Side-chain replacements in a nanobody against a bacterial DUF433 protein

The starting design was a 118-residue nanobody, modelled against an acidic stretch of helices and loops on a bacterial DUF433 domain-containing protein. All structures and outcomes here were computed rather than measured, so real binding may differ.

Target: MREQFLNRISVDRNICHGKPHIRGTRITVQQVLDLLADEASQEEIIGEDFPDLVPEDIRACIAFANQYTKSQGIA

Starting nanobody: QVQLVESGGGLVQPGGSLRLSCVASGFIDSGGGENWFRQAPGKEREFVAGVSIRYGSTYYADSVKGRFTVSRDDAKNTVYLQMNSLKPEDTGVYYCKRRLRLGIGSLWGQGTQVTVSS

Folding the sequences together gives this model.
């Protein structure tokens, strides 16, 4: 998990009902994680689901989720 | 019950070509594109190429761009992977895969072996 990816994720109560999302978009971290859980590759996510993303955005979603589980005291 | 079945693998010299086929045995309620993955011994499975069901466009891993081409024949319910300029690094088991509706998972074929060796 790299700090450089976390700045790509925003939380704003007026965007996506306060859910973590990729900065400058309405694409939530959860949406990306759900696709990864269905075994989509980053290439498919960009080629099929979210053409405006770059690979770093997807890595940021993973980094955010990893940080979240650590902040819940389960690392 | 519905299966994806790959074929067309084999042994080929470096610089050679192979064409892989992936046939679906029935209708699949797809939630995403039709993709090819590969796995070399001792390595993780990696994405190779795919075709979008939404846009019809193709997308590729950087390692195969310009050498591999994915295409569809809807009449035969078949997706092809044309592999040109093959390298030893392309050796592995090639799987076709289709994402189902979100939350259901994916359907994988059994795989076909590709070996690029002198």
């Amino acid at each position: 998990m790299r700090e450089q990816f976390l700045n790509r994720i925003s939380v704003d109560r007026n965007i996506c009902h306060g859910k973590p999302h990729i900065r400058g978009t309405r694409i939530t971290v959860q949406q990306v994680l759900d696709l990864l859980a269905d075994e989509a590759s980053q290439e498919e996510i960009i080629g099929e689901d979210f053409p405006d993303l770059v690979p770093e955005d997807i890595r940021a979603c993973i980094a955010f989720a990893n940080q979240y589980t650590k902040s819940q005291g389960i690392a | 019950q519905v299966q994806l079945v790959e074929s067309g693998g084999g042994l080929v010299q470096p610089g050679g070509s192979l064409r892989l086929s992936c046939v679906a045995s029935g209708f699949i309620d797809s939630g995403g594109g039709e993709n090819w993955f590969r796995q070399a011994p001792g390595k993780e499975r990696e994405f190779v190429a795919g075709v979008s069901i939404r846009y019809g466009s193709t997308y590729y891993a950087d390692s195969v761009k310009g050498r591999f081409t994915v295409s569809r024949d809807d009449a035969k319910n078949t997706v092809y992977l044309q592999m040109n300029s093959l390298k030893p690094e392309d050796t592995g088991v090639y799987y076709c895969k289709r994402r189902l509706r979100l939350g259901i998972g994916s359907l994988w074929g059994q795989g076909t072996q590709v070996t690029v060796s002198s």

Numbering runs sequentially along each chain, without an antibody scheme. Target Glu44 sat at the centre, forming salt bridges with Lys97 and Arg99 in the binder's CDR3 and hydrogen bonds with Asn35 and the Gly33 backbone in CDR1. CDR2 hydrogen-bonded to target Glu48 and laid Tyr59 against the same helix. CDR3 also reached target Asp38, while framework residues Phe47 and Trp108 added packing.

The first variant, Y55N+Y59F+R99P, had far lower predicted binding strength than the starting design. In CDR2, Tyr55 had rested on target Pro51 and Tyr59 on the helix, while Arg99 in CDR3 had paired with target Glu44 and Asp49. No reliable pose emerged. Losing those salt bridges was a likely cause, though the three replacements were tested together.

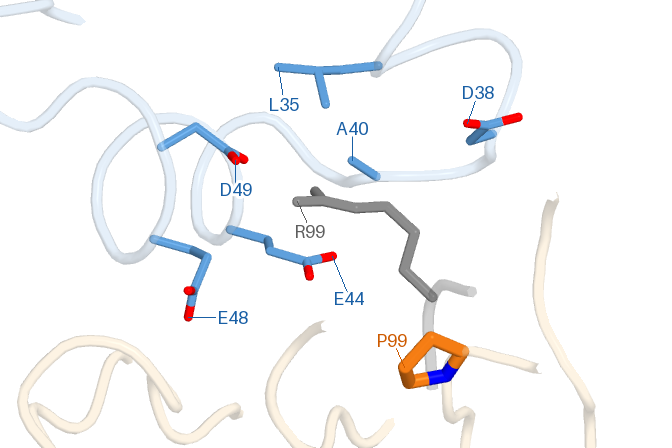
R99P overlaid on the earlier pose near target Glu44 and Asp49, with the old side chain gray, the new one orange and target residues blue. In every panel, a dashed line is a polar contact in that particular model; the description keeps to bonds found in a majority of the models.

With I53T+Y59H+L102Y, the deal was much worse predicted binding than for the current lead, still the starting design. Binder Ile53 had bonded to target Glu48 through its backbone, Tyr59 had covered the helix, and Leu102 in CDR3 had leaned on target Asp34 and Leu35. The variant could not be placed with confidence, leaving the culprit unclear.

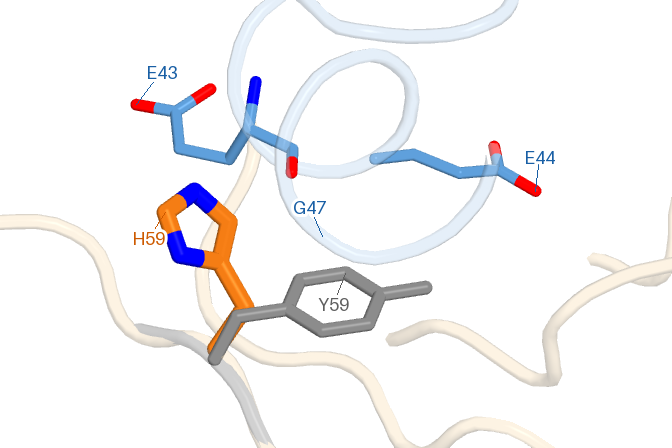
Y59H overlaid on the earlier pose beside target Glu43, Glu44 and Gly47.

G32A+Y59R made the binder far worse at binding in the prediction. Gly32 in CDR1 had only grazed target Glu44 and Glu48, whereas binder Tyr59 had lain across target Glu43, Glu44 and Gly47. Arginine might seem suited to that acidic patch, but no dependable pose resulted. A flat ring over the target's glycine may have mattered more than charge.

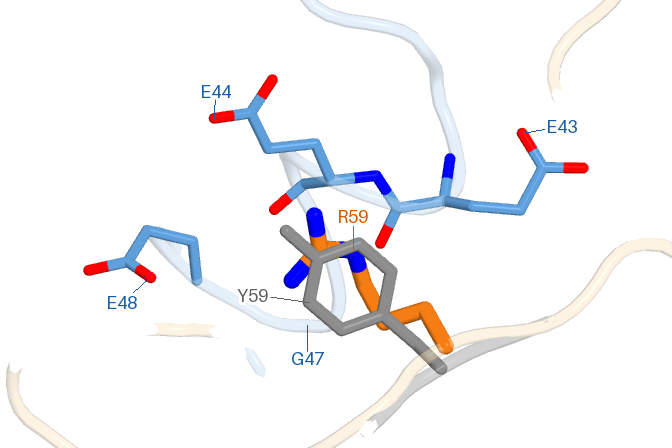
Y59R on the earlier pose, with target Glu43, Glu44, Gly47 and Glu48.

Benchmarked against the current lead, G33D+L102N ranked far lower for predicted binding. Binder Gly33 had offered a backbone hydrogen bond to target Glu44, so aspartate there probably brought like charges together. Asparagine also replaced the binder leucine that had met target Leu35. Either could have contributed, and the new contacts were uncertain.

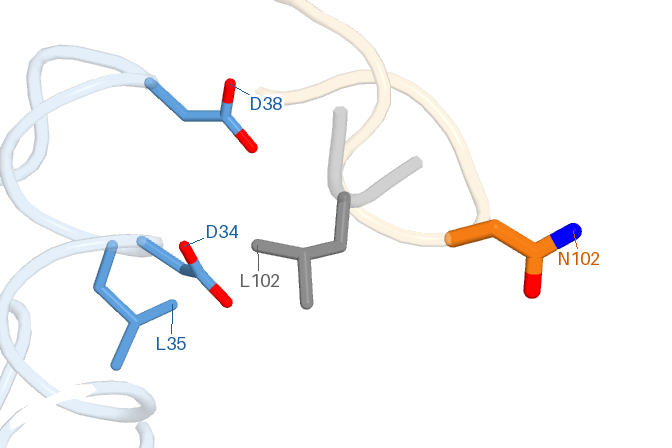
L102N on the earlier pose near target Asp34, Leu35 and Asp38.

Next came N35D+Y59D+I104D, and predicted affinity worsened sharply. Binder Asn35 and Tyr59 had both contacted target Glu44, and Ile104 in CDR3 had brushed target Asp38. Each replacement put a carboxylate near an acidic residue, so repulsion was a reasonable explanation for the lack of a settled pose.

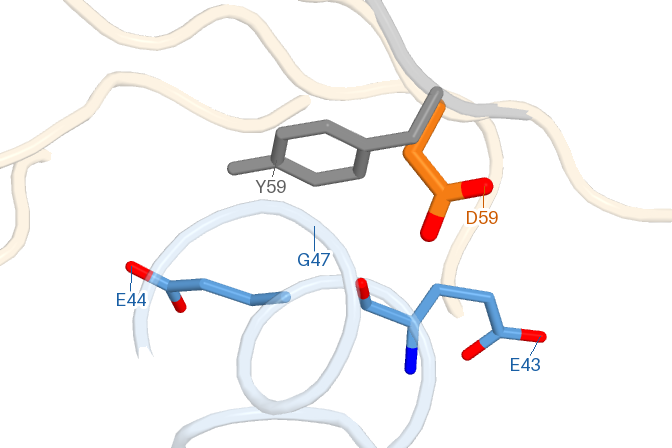
Y59D on the earlier pose, facing target Glu43, Glu44 and Gly47.

Modelled binding strength for G32A+G33F+S52L seemed far below the current lead's. The two CDR1 glycines had sat by target Glu44, and Ser52 in CDR2 had hydrogen-bonded to target Glu48. All three positions grew and the serine hydroxyl disappeared. Crowding was plausible, though there was no trustworthy pose to confirm it.

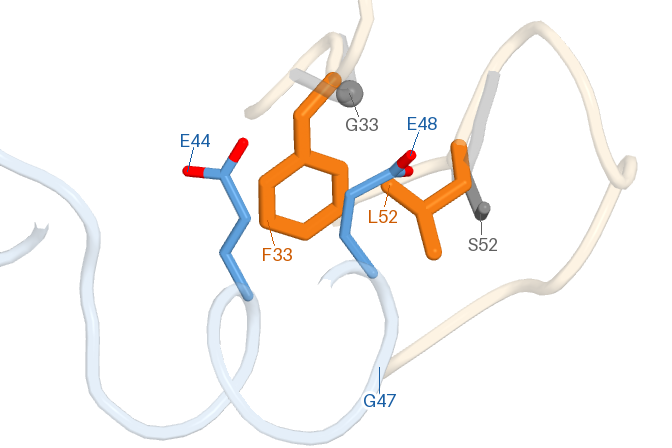
G33F+S52L overlaid on the earlier pose around target Glu44, Gly47 and Glu48.

The story with Y59F alone was that it was predicted to bind about as well as the current lead, so it was not kept. Phenylalanine preserved the packing against target Glu43, Glu44 and Gly47, and framework Phe37 picked up target Ser41. The hydroxyl looked dispensable here, which pointed toward the other replacements as the trouble in the first variant.

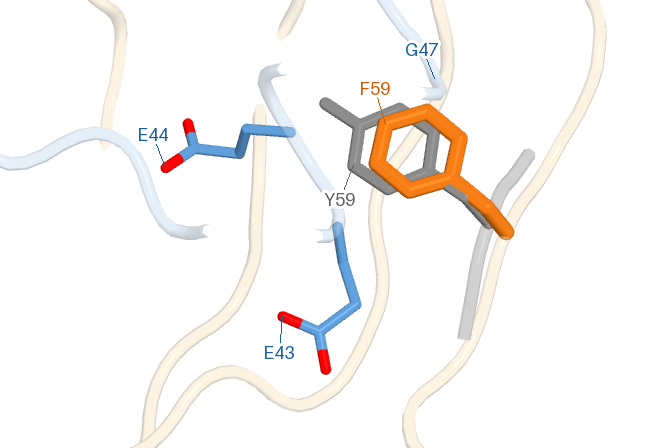
Y59F against target Glu43, Glu44 and Gly47.

S52K+Y59K left the binder with much weaker expected binding. The lysines replaced a hydroxyl bonded to target Glu48 and the ring lying along the helix, and no clear binding arrangement remained. Complementary charge apparently could not make up for the fit of those CDR2 side chains.

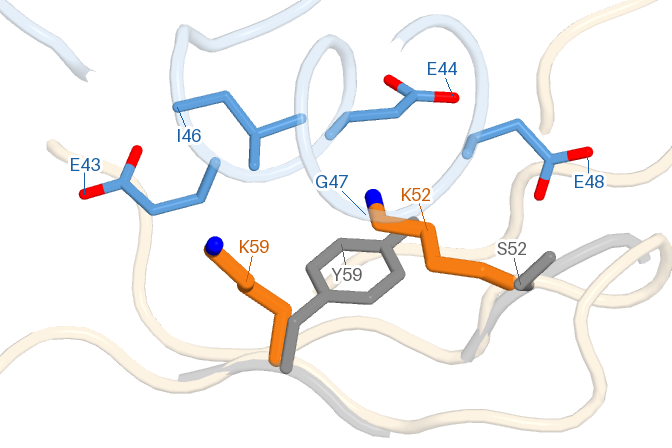
S52K+Y59K on the earlier pose near target Glu43, Glu44, Gly47 and Glu48.

Set against the current lead, S52D ranked far lower for computed binding. Binder Ser52 had hydrogen-bonded to target Glu48, whereas a charged aspartate cannot donate such a bond and would probably repel the glutamate. This replacement alone was enough to leave the pose unresolved.

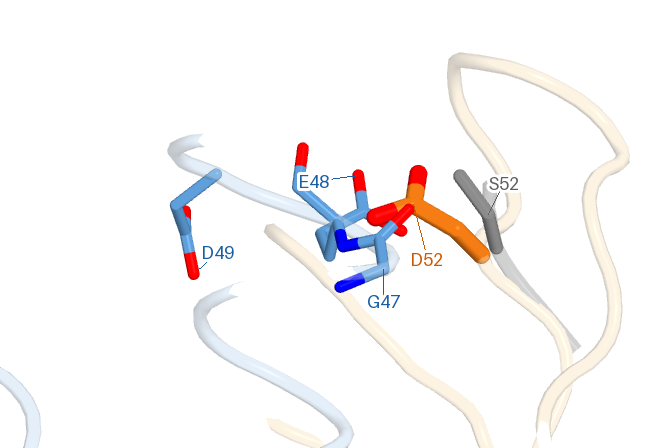
S52D on the earlier pose beside target Gly47, Glu48 and Asp49.

For Y59D+L102V+I104L, predicted affinity worsened. An acid again replaced the binder's ring over target Glu43 and Glu44, while the CDR3 replacements near target Leu35 and Asp38 stayed hydrophobic. The aspartate was the natural suspect, but it was not isolated and the placement was unreliable.

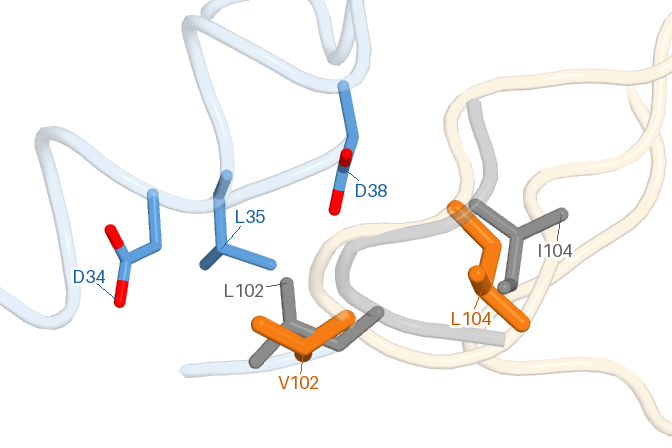
L102V+I104L near target Asp34, Leu35 and Asp38.

Predicted binding strength for R54Y came out lower than for the current lead. Arg54 in CDR2 had bonded to target Glu48 through its backbone, which tyrosine could also do, so that contact did not explain the drop. With no firm pose to inspect, losing positive charge near an acidic surface remained only a possibility.

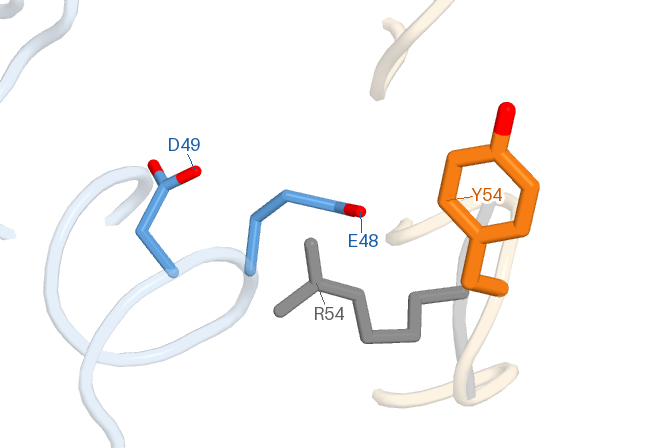
R54Y overlaid on the earlier pose by target Glu48 and Asp49.

As for G32Y+Y55F, it was predicted to bind better and became the current lead. Where binder Gly32 had hardly reached the target, Tyr32 lay against target Glu48 and hydrogen-bonded to Asp49. Binder Phe55 kept the contact with target Pro51 and added one with Glu48.

The surroundings shifted too. Binder Ser52, Ile53 and Arg54 lost their hydrogen bonds to target Glu48, binder Asn35 gained one, and framework Phe37 settled against target Ser41 and Glu44. The new contacts seemingly outweighed the lost ones, with the credit belonging to the pair of replacements.

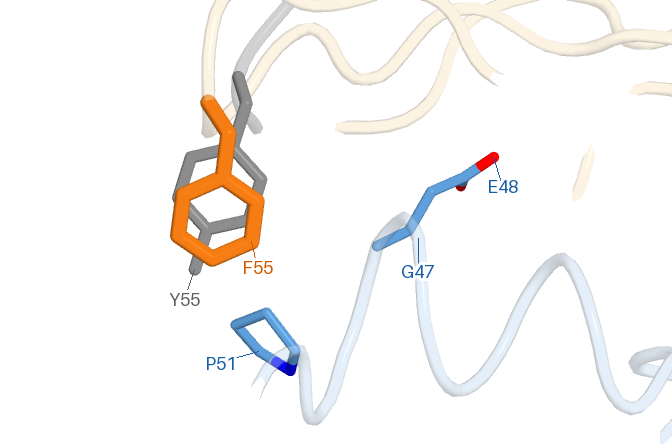
Y55F with target Gly47, Glu48 and Pro51.

Y59F, repeated on this new background, made the binder a better one by predicted affinity and was carried forward. Binder Tyr59 had by now been touching target Glu43, Glu44, Gly47 and Glu48, with a hydrogen bond to Glu48. Phenylalanine kept the packing and gave up the bond. Perhaps the hydroxyl had become costly to bury among the rearranged groups around target Glu48, which would explain why removing it made no difference earlier.

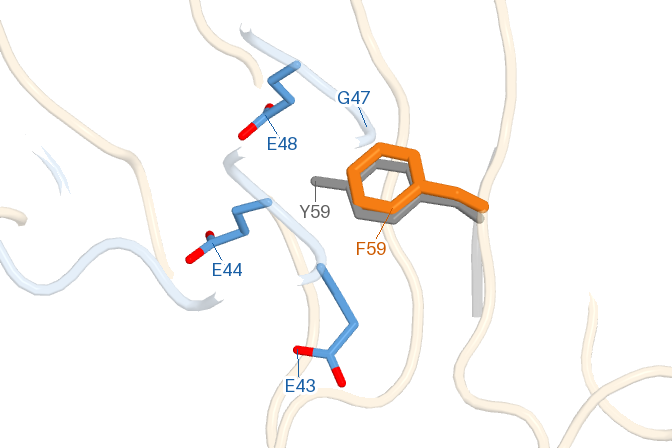
Y59F beside target Glu43, Glu44, Gly47 and Glu48.

Compared with the current lead, I28T+L102P+I104R ranked higher for predicted binding, and all three were kept. Position 28 in CDR1 had no consistent target contact before or after. Binder Pro102 gave up leucine's packing against target Asp34, Leu35 and Asp38 and only skimmed Asp38, as did Arg104 and the isoleucine before it.

The gains appeared elsewhere in CDR3, with Lys97 against target Glu39, Arg99 against target Ala40, and Ser106 bonded to the backbone of target Asp38. Proline may have steadied the loop and arginine may have added longer-range attraction, but neither was tested alone.

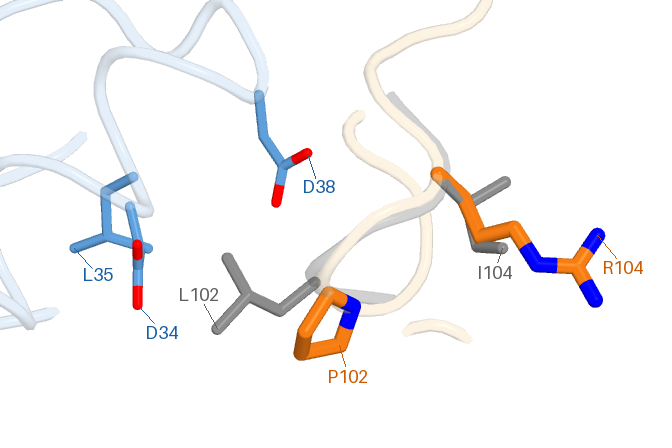
L102P+I104R near target Asp34, Leu35 and Asp38.

F59W followed, and expected affinity fell steeply. Tryptophan still covered target Glu43, Glu44 and Gly47 but no longer Glu48. Binder Tyr32 lost its contacts with target Glu48 and Asp49, and binder Asn35 lost its bond to that glutamate. New bonds from binder Gly33 and Ser52 to target Glu48 did not compensate, suggesting that the larger ring disturbed the neighbouring fit.

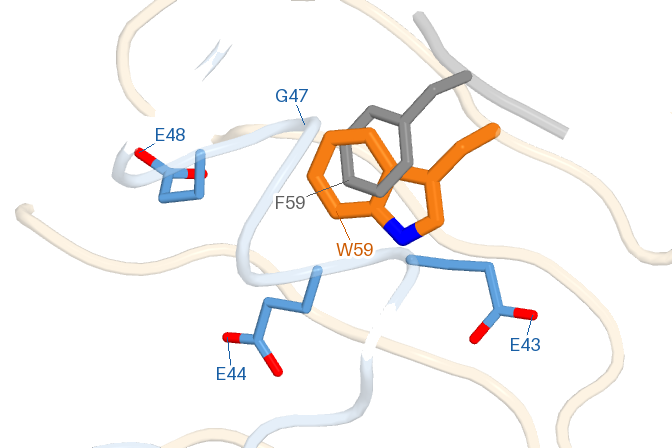
F59W against target Glu43, Glu44, Gly47 and Glu48.

Computed binding strength for G33S+S52G seemed lower than for the current lead. Binder Ser52 had bonded to the backbone of target Gly47 and rested on Glu48, but the new Gly52 and Ser33 scarcely reached that glutamate. Binder Tyr32 and Phe55 also lost contact with it, and Tyr32 lost its bond to target Asp49. An added backbone bond from binder Ser106 to target Glu39 was apparently too little in return.

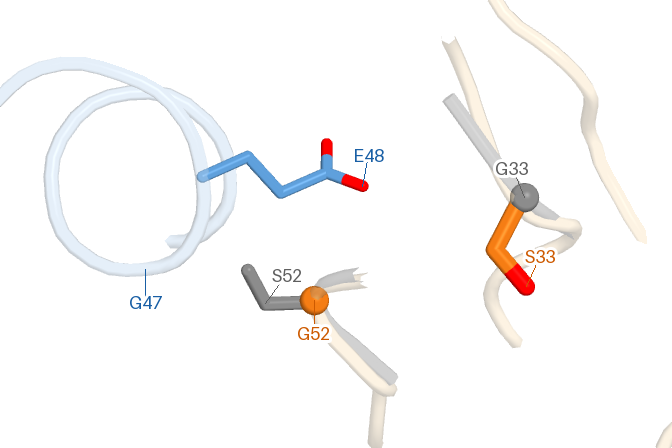
G33S+S52G beside target Gly47 and Glu48.

The upshot of R101P+S106R was much worse predicted binding. In CDR3, Arg101 had made only glancing contact with target Asp38, while Ser106 had hydrogen-bonded to its backbone. The pose became uncertain, possibly because a second consecutive proline distorted the loop or because arginine could not fit where serine had.

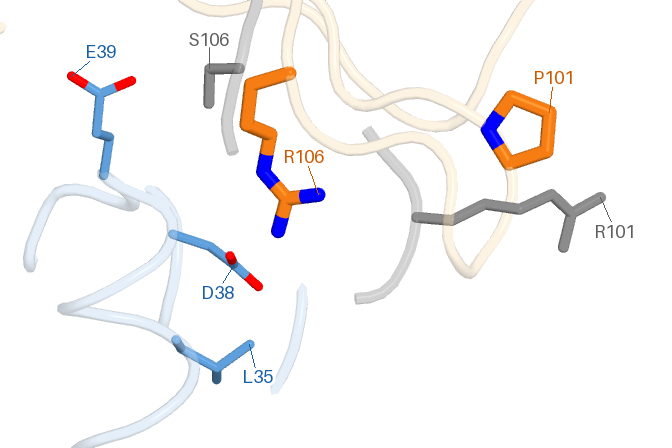
R101P+S106R on the earlier pose near target Leu35, Asp38 and Glu39.

G33N+R99G made the nanobody a far weaker binder in the model, with no convincing placement. Binder Gly33 no longer had a regular contact, but Arg99 had formed salt bridges with target Glu48 and Asp49, lain against Ala40 and Glu44, and bonded to the Glu44 backbone. Removing that side chain was the likelier cause.

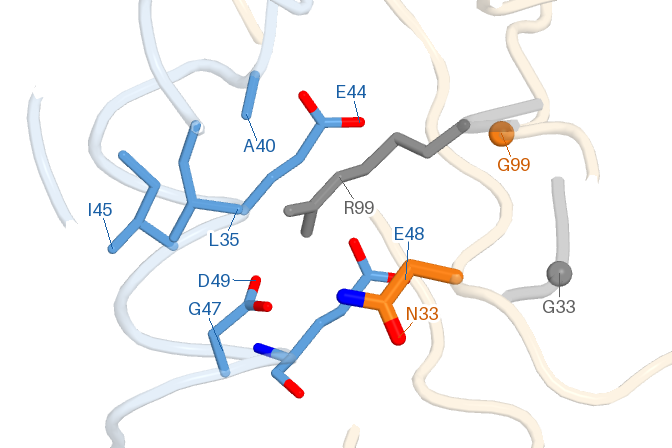
G33N+R99G on the earlier pose among target Ala40, Glu44, Glu48 and Asp49.

With Y32K+R99Y, predicted affinity dropped heavily and the pose was again undefined. Binder Tyr32 and Arg99 had both engaged target Glu48 and Asp49. The variant still offered a ring and a positive charge, but in exchanged positions, which suggested that their placement mattered.

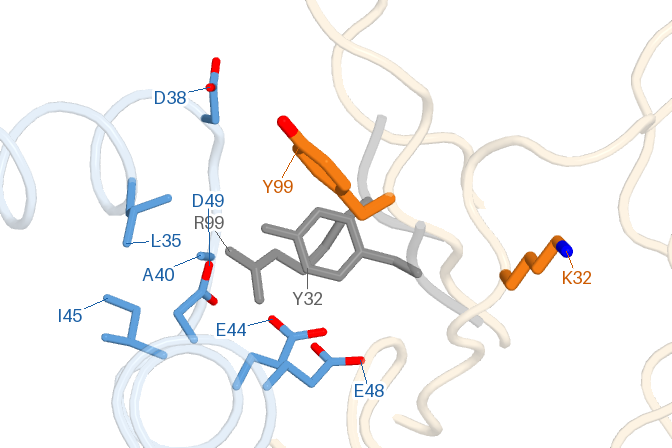
Y32K+R99Y overlaid on the earlier pose by target Ala40, Glu44, Glu48 and Asp49.

The best design overall carried I28T+G32Y+Y55F+Y59F+L102P+I104R. It ranked far above the start for predicted binding, with moderate confidence in its modelled interface.

Final nanobody: QVQLVESGGGLVQPGGSLRLSCVASGFTDSGYGENWFRQAPGKEREFVAGVSIRFGSTFYADSVKGRFTVSRDDAKNTVYLQMNSLKPEDTGVYYCKRRLRPGRGSLWGQGTQVTVSS

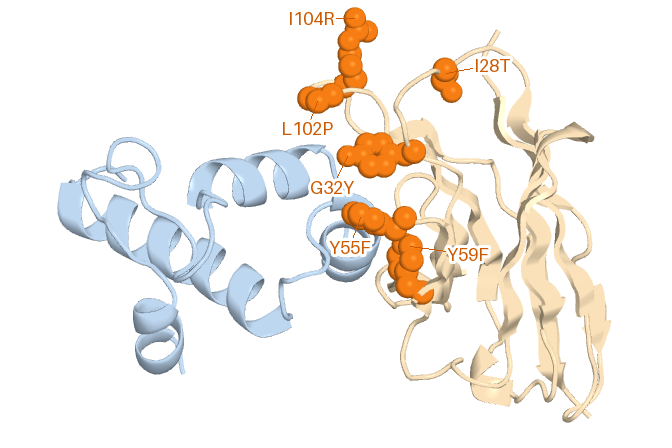
The whole final complex, with the target pale blue, the binder pale orange and side chains that differ from the start as orange spheres.

The predictions favored a binder that surrounded target Glu44, Glu48 and Asp49 with well-placed positive charges, hydrogen-bond donors and rings. On the binder, that meant Lys97 and Arg99 for salt bridges, small neutral Asn35 and Ser52 for hydrogen bonds, and Tyr32 with Phe55 around target Glu48. Binder position 59 did best with a six-membered ring along the helix, preferably phenylalanine once that pair was present. Framework Phe37 and Phe47 extended the packing, Arg54 in CDR2 bonded to the backbone of target Asp49, and Gly103, Gly105 and Ser106 in CDR3 held target Asp38.

The predictions went against added acids facing this site, most clearly at binder position 52, and against tryptophan at 59 or tyrosine at 54. Every variant that replaced binder Arg99 or enlarged Gly33 also ranked lower, though always with other replacements alongside. Even on this acidic surface, extra positive charge was not favored in variants where it displaced a closely fitting ring or serine.